# Binder variants against the PINc domain of Nob1

The target was the PINc domain of endoribonuclease Nob1 from Pyrococcus abyssi.

Target sequence: LKLVLDSSVFIQGLDIEGYTTPKVVDEVKDRESRILLESLISSGKVKVVEPSKEALRAVKNAALKTGEIEELSEADLEVLALAYELKAEVFSDDYNVQN

Starting minibinder sequence: SNLIPVKDPSHAIVAYIAFKYIRKLRRGLPVDKRRVRRFIRKGERRYRNNPDLMRYIQAARRVYRASQ

This is the structural model for those sequences.
């Protein structure tokens, strides 16, 4: 099971193995979140991977088709594109959708 | 669950946006409430026959109403 991690994971201090993207790394500014993120990268627990241009195009096209492109940051697009490319799932720490 | 499958990019996009709005609303972070309402109404119209997407959209509606 491959996971792609968005910035919310690191901001909340969650220690999760997976992939992330350069734009997510750029978004993590808070000192403690940055320390965690850099530790996870240096240990190899988190791998930073840039999505392909083809995957980014596919996600951008889908976002245009749904009319939601304006709601997605560049980091969001990278997260979704990388997950699409790797056939991975996005881990997002947002509870209670099931309820 | 906290996992969003990305087999269908349109499905994943809608789920991801719903999660972002839920997080922002519950944590009191800045959010454009008109965009939230538009997202919910559009989603309910477009995805009424998709139970998985409707669960995400209805969760966002519940959190939005609780934030009023």
């Amino acid at each position: 099971l491959k996971l792609v991690l968005d910035s919310s994971v690191f901001i909340q201090g969650l220690d999760i193995e997976g992939y992330t993207t350069p734009k997510v790394v750029d978004e993590v500014k808070d000192r403690e979140s940055r320390i965690l993120l850099e530790s996870l990268i240096s240990s190899g627990k988190v791998k930073v991977v840039e999505p392909s241009k083809e995957a980014l195009r596919a996600v951008k096209n889908a976002a245009l088709k749904t009319g939601e492109i304006e709601e997605l940051s560049e980091a969001d697009l990278e997260v979704l594109a990388l997950a699409y490319e790797l056939k991975a799932e996005v881990f997002s720490d947002d509870y209670n959708v099931q309820n | 669950s906290n996992l969003i499958p990305v087999k269908d990019p349109s499905h994943a996009i809608v789920a991801y946006i719903a999660f972002k709005y839920i997080r922002k609303l519950r944590r009191g972070l800045p959010v454009d409430k008109r965009r939230v309402r538009r997202f919910i109404r559009k989603g309910e119209r477009r995805y009424r026959n998709n139970p998985d997407l409707m669960r995400y959209i209805q969760a966002a509606r519940r959190v939005y109403r609780a934030s009023q």

All structures and outcomes here were predicted by computation and judged at the binding interface, not measured.

## 1. Positions 17 and 20

The first mutant swapped I to M at position 17 and K to N at position 20, in binder helix 1. I17 had rested against target E68, E71 and L72, while K20 had salt-bridged target D76 and hydrogen-bonded the E71 backbone. Predicted binding was essentially unchanged, so the starting design remained the parent sequence. M17 kept the same neighbors, and N20 lost both polar links, a cost that was either small or offset.

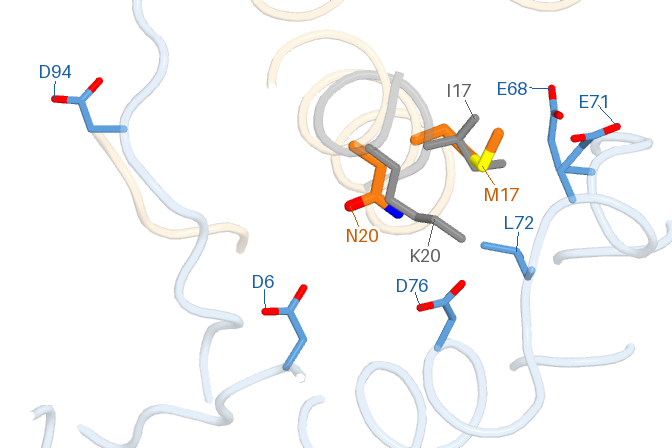
I to M at 17 and K to N at 20, with old side chains gray, new ones orange, and target residues including E71 and D76 blue. Here and below, any dashes link polar atoms that lie close in one sampled model; a bond that most other predictions lack is treated as absent in the text.

## 2. Positions 3, 4 and 12

This mutant combined L to V at position 3, I to R at position 4 and A to F at position 12. In the binder's opening loop, L3 had contacted target L3, E89 and F91, and I4 had paired backbones with target V90. Binder A12 had grazed target L80. The calculation disfavored the combination. V3 took over the V90 pairing, R4 salt-bridged target E89, and F12 met target L80, A83 and V90. The loop had apparently slipped into a poorer register.

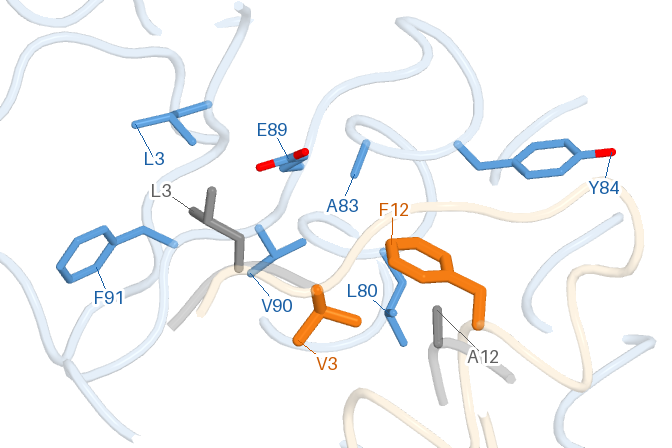
L to V at 3 and A to F at 12, near target L80, V90 and F91.

## 3. Positions 12 and 50

The swaps were A to G at position 12, which had skimmed target L80, and N to H at position 50, a loop site without lasting target contact. Predicted binding improved slightly, and both entered the parent sequence. Neither residue gained a partner, but binder V6 reached target L80 and binder R46 settled against target T66. Removing the methyl group may have allowed a closer fit, though neither swap was tested alone.

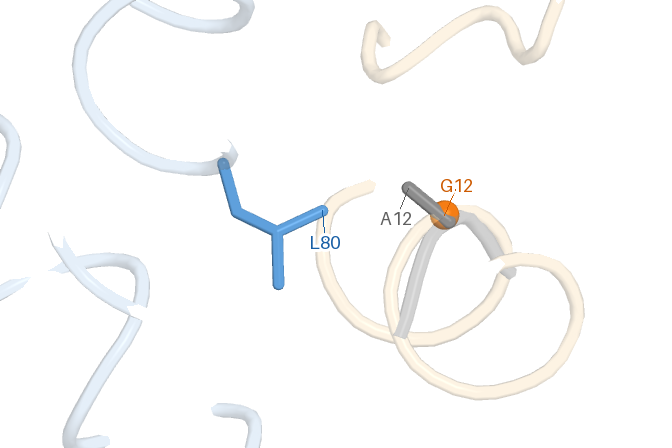
A to G at 12, beside target L80.

## 4. Positions 6 and 27

V to A at position 6 came with R to H at position 27. Binder V6 had covered target L80, A83 and Y84, and R27 had bonded to target Q12 and D93. Predicted binding was reduced. A6 scarcely reached the target, and H27 held no contact. Uncovering the hydrophobic patch was a plausible cost, though the lost polar links could have contributed.

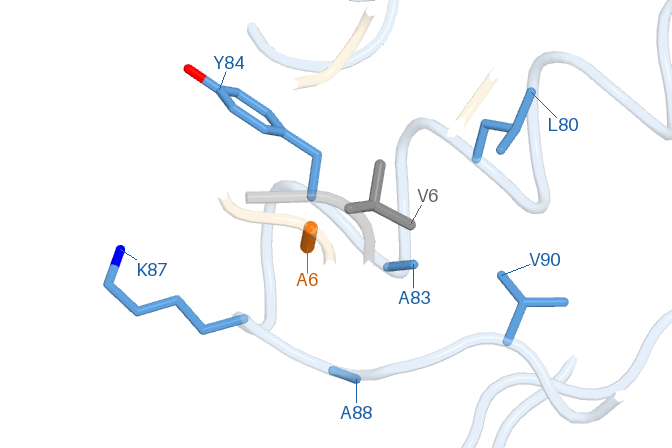
V to A at 6, facing target L80, A83 and Y84.

## 5. Position 4

A single swap changed I to T at position 4, where the binder had paired backbones with target V90 and leaned on target S92. The calculation disfavored it. T4 lay against target E89 instead, and the backbone hydrogen bonds to target V90 and S92 disappeared. The isoleucine side chain probably helped align the loop along the target's edge.

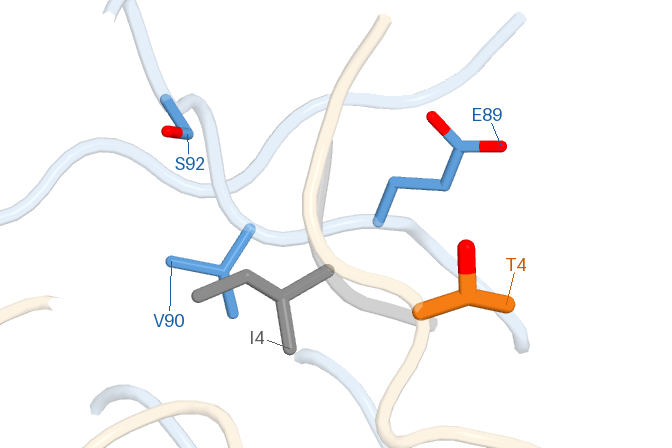
I to T at 4, with target E89, V90 and S92.

## 6. Positions 5 and 47

This mutant carried P to D at position 5 and Y to I at position 47. Binder P5 had rested on target E89, and Y47 had brushed target T66. Predicted binding held level, and neither swap was kept. D5 made only glancing contact with E89 and I47 had no partner, suggesting that both original contacts were dispensable.

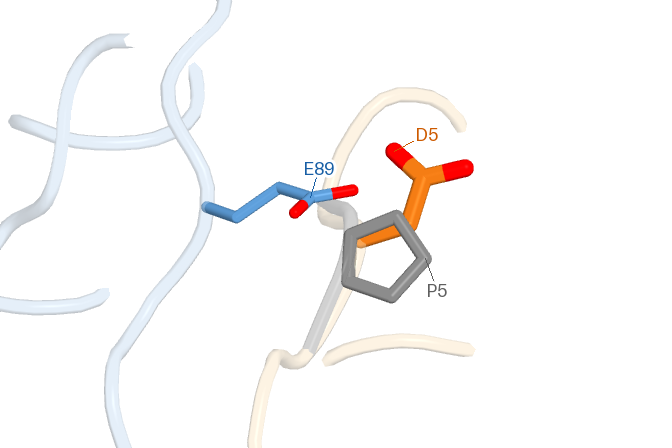
P to D at 5, next to target E89.

## 7. Positions 16 and 62

Y to W at position 16 was paired with R to F at position 62. Binder Y16 had hydrogen-bonded target D6 and D76 while lying against target L80 and V90; R62, in helix 3, had only marginal contacts. Predicted binding fell. W16 kept those neighbors but lost the D6 bond, and F62 met target V97. Tyrosine's hydroxyl likely served the pair of acids better than an indole could.

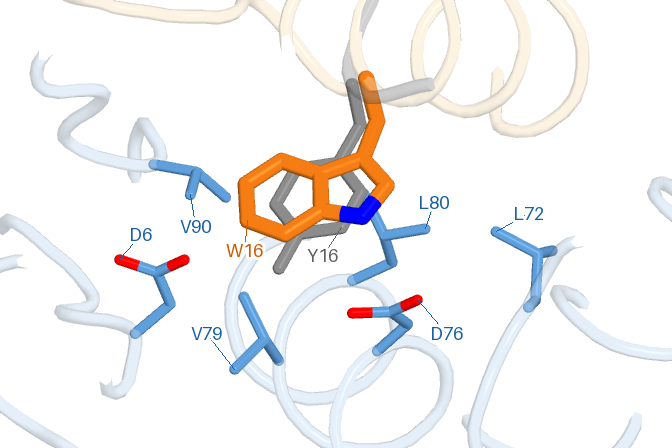
Y to W at 16, among target D6, D76, L80 and V90.

## 8. Positions 20 and 62

Here K to N at position 20 accompanied R to S at position 62. Binder K20 had engaged target D76 and the E71 backbone, while R62 had hovered near target Y95, V97 and N99. The pair was disfavored by the calculation. N20 hardly reached D76, and S62 lost contact. The missing salt bridge may have mattered, but mutant 1 had tolerated that loss, so any cost seemed to depend on context.

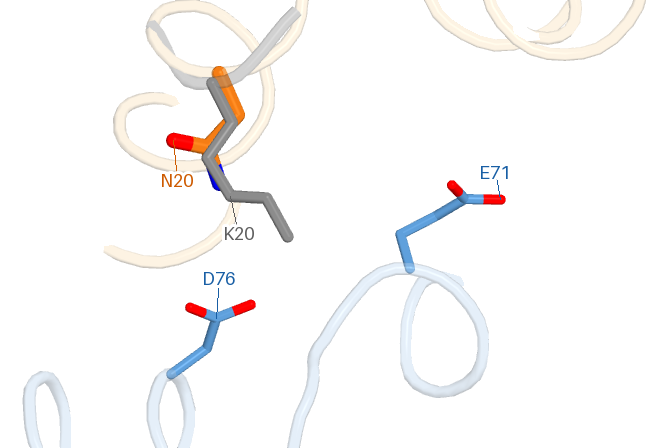
K to N at 20, opposite target E71 and D76.

## 9. Position 56

The only swap was Y to W at position 56, where binder helix 3 had touched target V97. Predicted binding improved, and this became the parent sequence. W56 still lay on V97, and binder Y16 gained target V79, although some polar links elsewhere vanished. The larger ring may have covered the valine better or subtly reseated the binder.

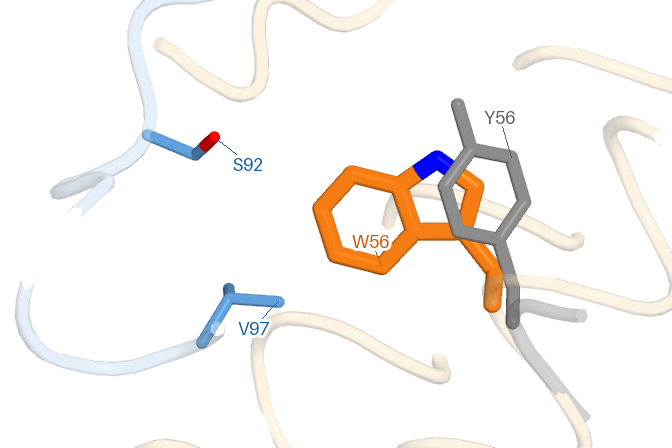
Y to W at 56, near target S92 and V97.

## 10. Position 13

This mutant changed I to V at position 13, a helix 1 site surrounded by target V59, A62, A63, E68 and L72. The calculation showed no clear preference, so the parent sequence stood. V13 retained only A63 and L72 of those partners. A smaller branched hydrophobic residue was apparently sufficient.

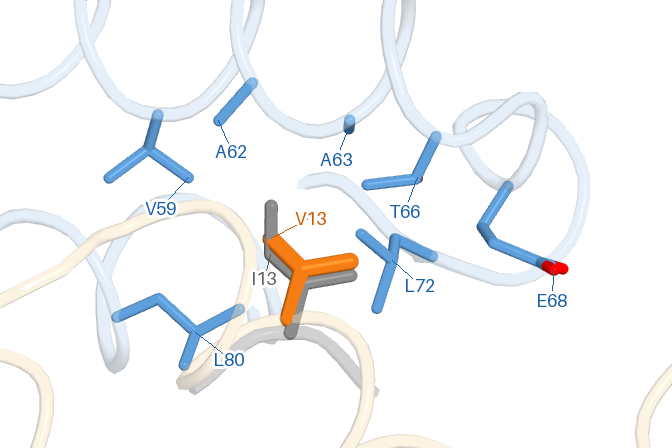
I to V at 13, among target V59, A62, A63 and L72.

## 11. Positions 23 and 27

The swaps were R to D at position 23 and R to S at position 27, late in helix 1. Binder R23 had contacted target S8, and R27 had hydrogen-bonded target Q12. Predicted binding stayed about the same, and neither was retained. S27 made no contact, but D23 took up a bond to Q12, possibly compensating.

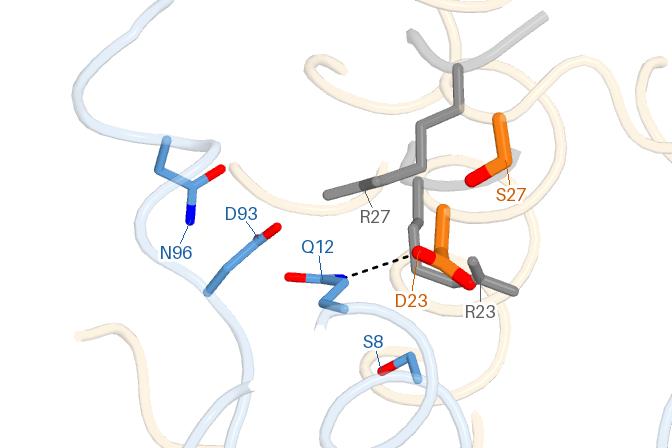
R to D at 23 and R to S at 27, near target S8 and Q12.

## 12. Positions 13, 19 and 42

This mutant joined I to W at position 13, F to V at position 19 and K to N at position 42. Binder I13 had nestled by target A62, A63 and L72, F19 had touched target S92, and K42 had salt-bridged target E68. Predicted binding was sharply reduced. W13 shifted toward target V59 and L80, V19 met target D94 and V97, and N42 lost the bridge. An oversized residue at 13 and the missing charge were both plausible causes.

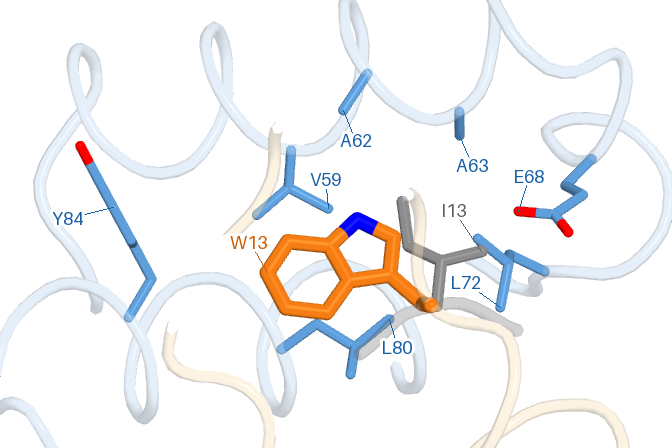
I to W at 13, with target V59, E68, L72 and L80.

## 13. Position 6

V to M at position 6 altered the binder loop residue covering target L80, A83 and Y84. Predicted binding was effectively unchanged, and valine stayed. M6 covered the same residues, suggesting that this patch could accommodate a longer, flexible hydrophobic chain without rewarding it.

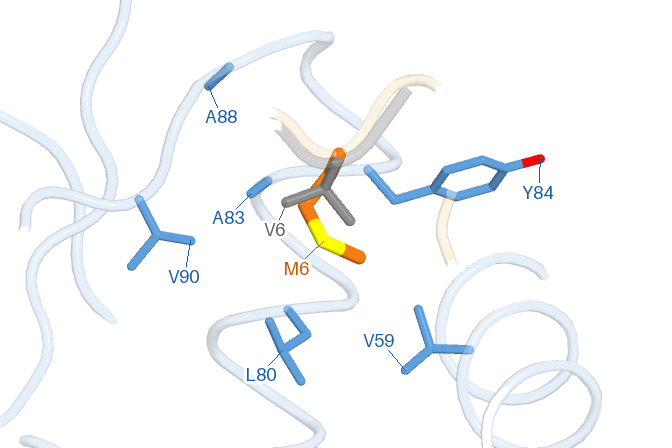
V to M at 6, against target L80, A83 and Y84.

## 14. Positions 2 and 5

The opening loop received N to Y at position 2 and P to Y at position 5. Binder N2 had contacted target S92 and V97, and P5 had lain on target E89. The calculation strongly disfavored this mutant. Y2 kept a backbone bond to S92 and spread over target D94 and Y95, while Y5 stayed on E89. Binder V6 lost target Y84, but the contacts did not explain so large a drop.

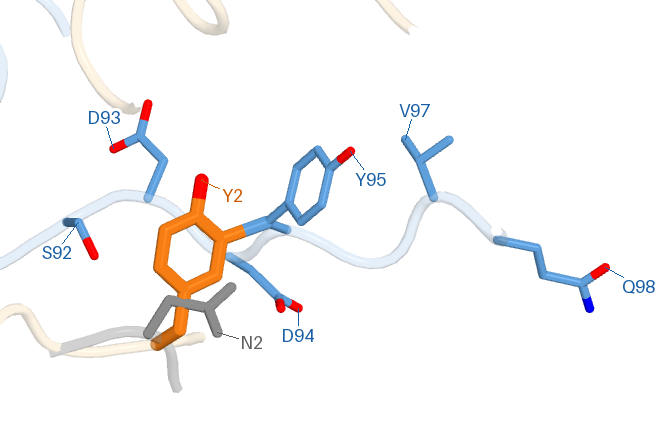
N to Y at 2, near target S92, D94 and Y95.

## 15. Positions 10 and 14

Helix 1 received S to A at position 10 and V to I at position 14. Binder S10 had grazed target A62 and T66, and V14 had lacked a stable partner. The calculation slightly favored the pair, and both joined the parent sequence. A10 sat much as serine had, while I14 just reached target T66 and E68. Both swaps generally suit a helix better, which may have helped.

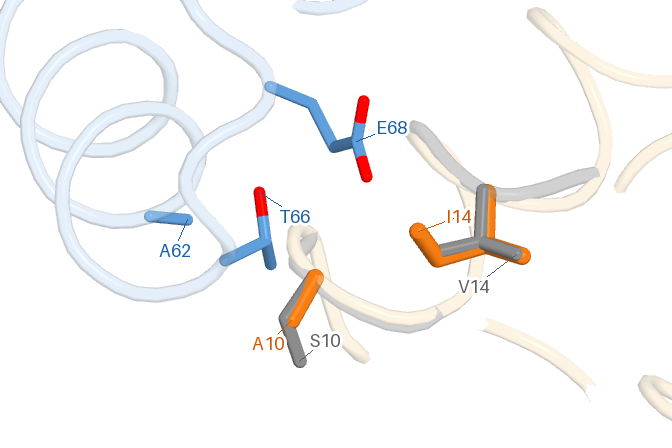
S to A at 10 and V to I at 14, beside target A62, T66 and E68.

## 16. Positions 5, 6 and 14

The swaps were P to L at position 5, V to F at position 6 and I to H at position 14. Binder P5 had touched target E89, V6 had covered target L80, A83 and Y84, and I14 had skimmed target T66 and E68. Predicted binding declined. L5 took over the hydrophobic patch, F6 moved to target K87 and A88, and H14 hydrogen-bonded E68. Binder I4 lost its pairing with target V90, again suggesting a costly loop shift.

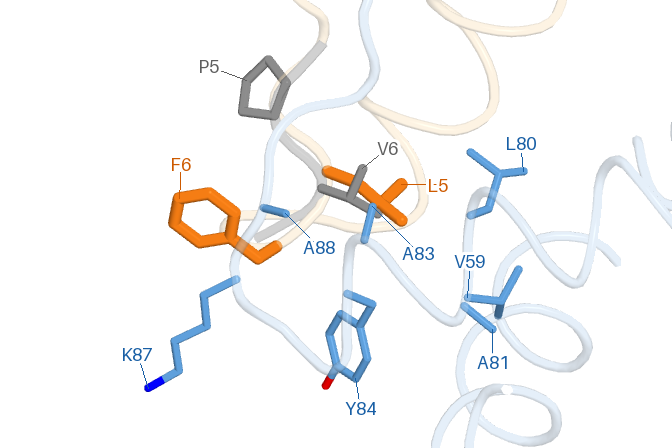
P to L at 5 and V to F at 6, near target L80, Y84, K87 and A88.

## 17. Positions 19 and 42

F to G at position 19 came with K to R at position 42. Binder F19 had leaned on target S92, and K42 had paired with target E68. The calculation was indifferent, leaving the parent sequence in place. G19 made little contact, while R42 kept the salt bridge and bonded the target backbone at T66 and G67. The ring seemed dispensable here, and arginine an adequate substitute for lysine.

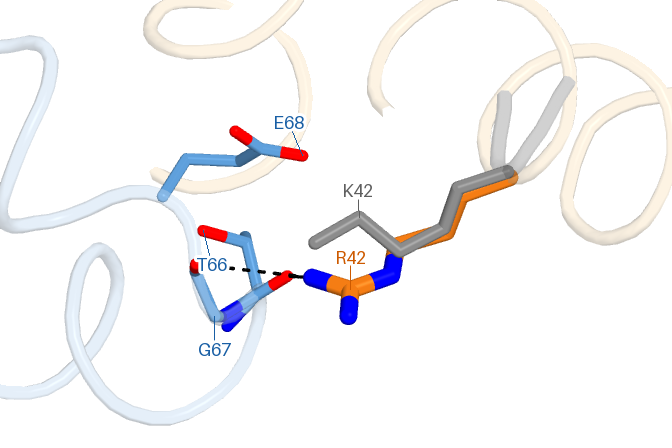
K to R at 42, with target T66, G67 and E68.

## 18. Positions 5, 26 and 39

This mutant combined P to N at position 5, R to Y at position 26 and F to R at position 39. Binder P5 had contacted target E89, R26 had salt-bridged target D94, and F39 had brushed target E68. Predicted binding was reduced. N5 hydrogen-bonded E89, and Y26 lost the D94 bridge. R39 bridged target E68 and E71, but binder K42 lost E68, so the added charge may merely have displaced an existing partner.

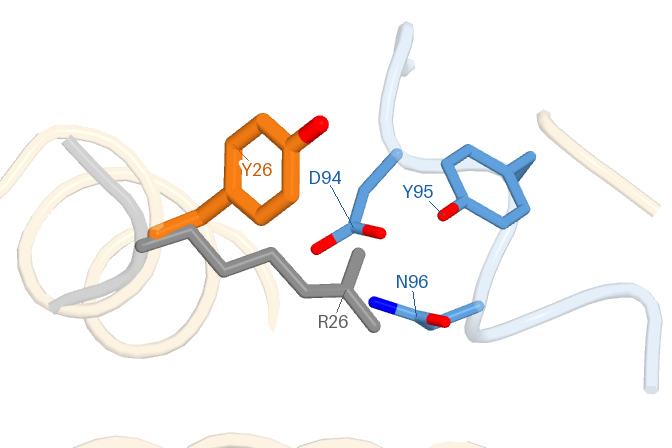
R to Y at 26, near target D94, Y95 and N96.

## 19. Positions 8, 56 and 63

The swaps were D to N at position 8, W to R at position 56 and V to A at position 63. Of these binder residues, only W56 had held a contact, with target V97. Predicted binding improved slightly, and all three were carried forward. None of the new residues touched the target consistently, so contacts did not explain the gain. Covering V97 was evidently not essential.

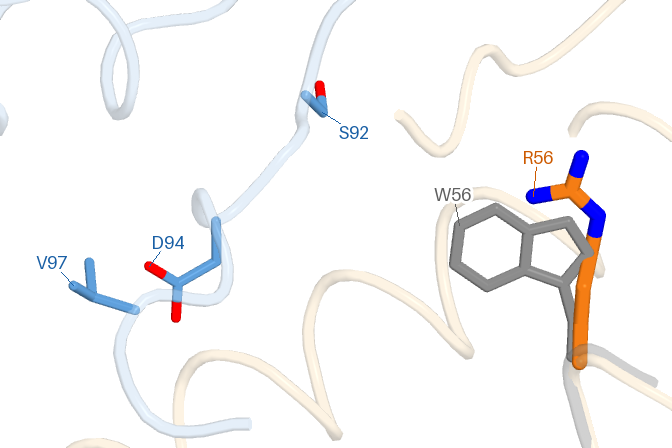
W to R at 56, with target S92, D94 and V97.

## The resulting design and the target's preferences

Mutant 19 was the best design overall, with predicted binding greatly improved over the start. Its changed residues were N8, A10, G12, I14, H50, R56 and A63.

Final sequence: SNLIPVKNPAHGIIAYIAFKYIRKLRRGLPVDKRRVRRFIRKGERRYRNHPDLMRRIQAARRAYRASQ

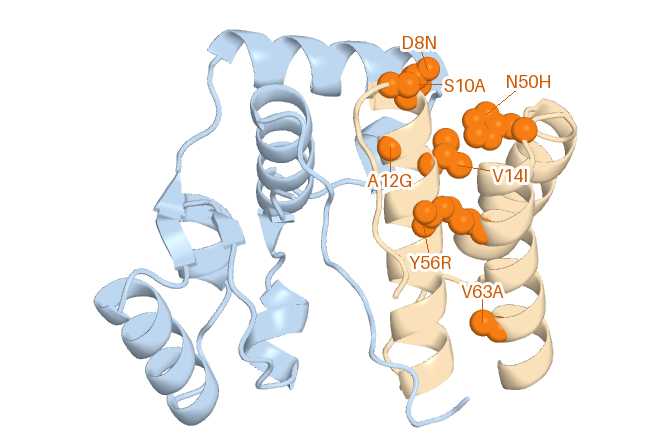
The final complex, with the target pale blue, the binder pale orange and side chains differing from the start as orange spheres.

The predictions favored an opening loop held in register, with binder L3 against target F91, I4 paired with the target V90 backbone, and valine or methionine at position 6 covering target L80, A83 and Y84. Threonine at 4 was disfavored on its own. Combinations placing arginine at 4, alanine or phenylalanine at 6, or tyrosines at 2 and 5 were also disfavored.

Along helix 1, the favored designs had a branched aliphatic residue at 13 against target A63 and L72, tyrosine at 16 bonding target D6 and D76, and a hydrophobic residue at 17. Mutants with tryptophan at 13 or 16 lost predicted binding, though each carried other swaps. Small residues at 10 and 12 accompanied slight gains.

Around this core, the predictions supported keeping positive charges near the target's acids: lysine or arginine at 42 for target E68 and, less certainly, lysine at 20 for target D76. Binder positions 19, 23 and 27 were more permissive. Position 56 preferred tryptophan to tyrosine yet accepted arginine in combination, so it showed no fixed need for a ring. New contacts were generally not rewarded when they came with a displaced opening loop or a lost salt bridge to target E68.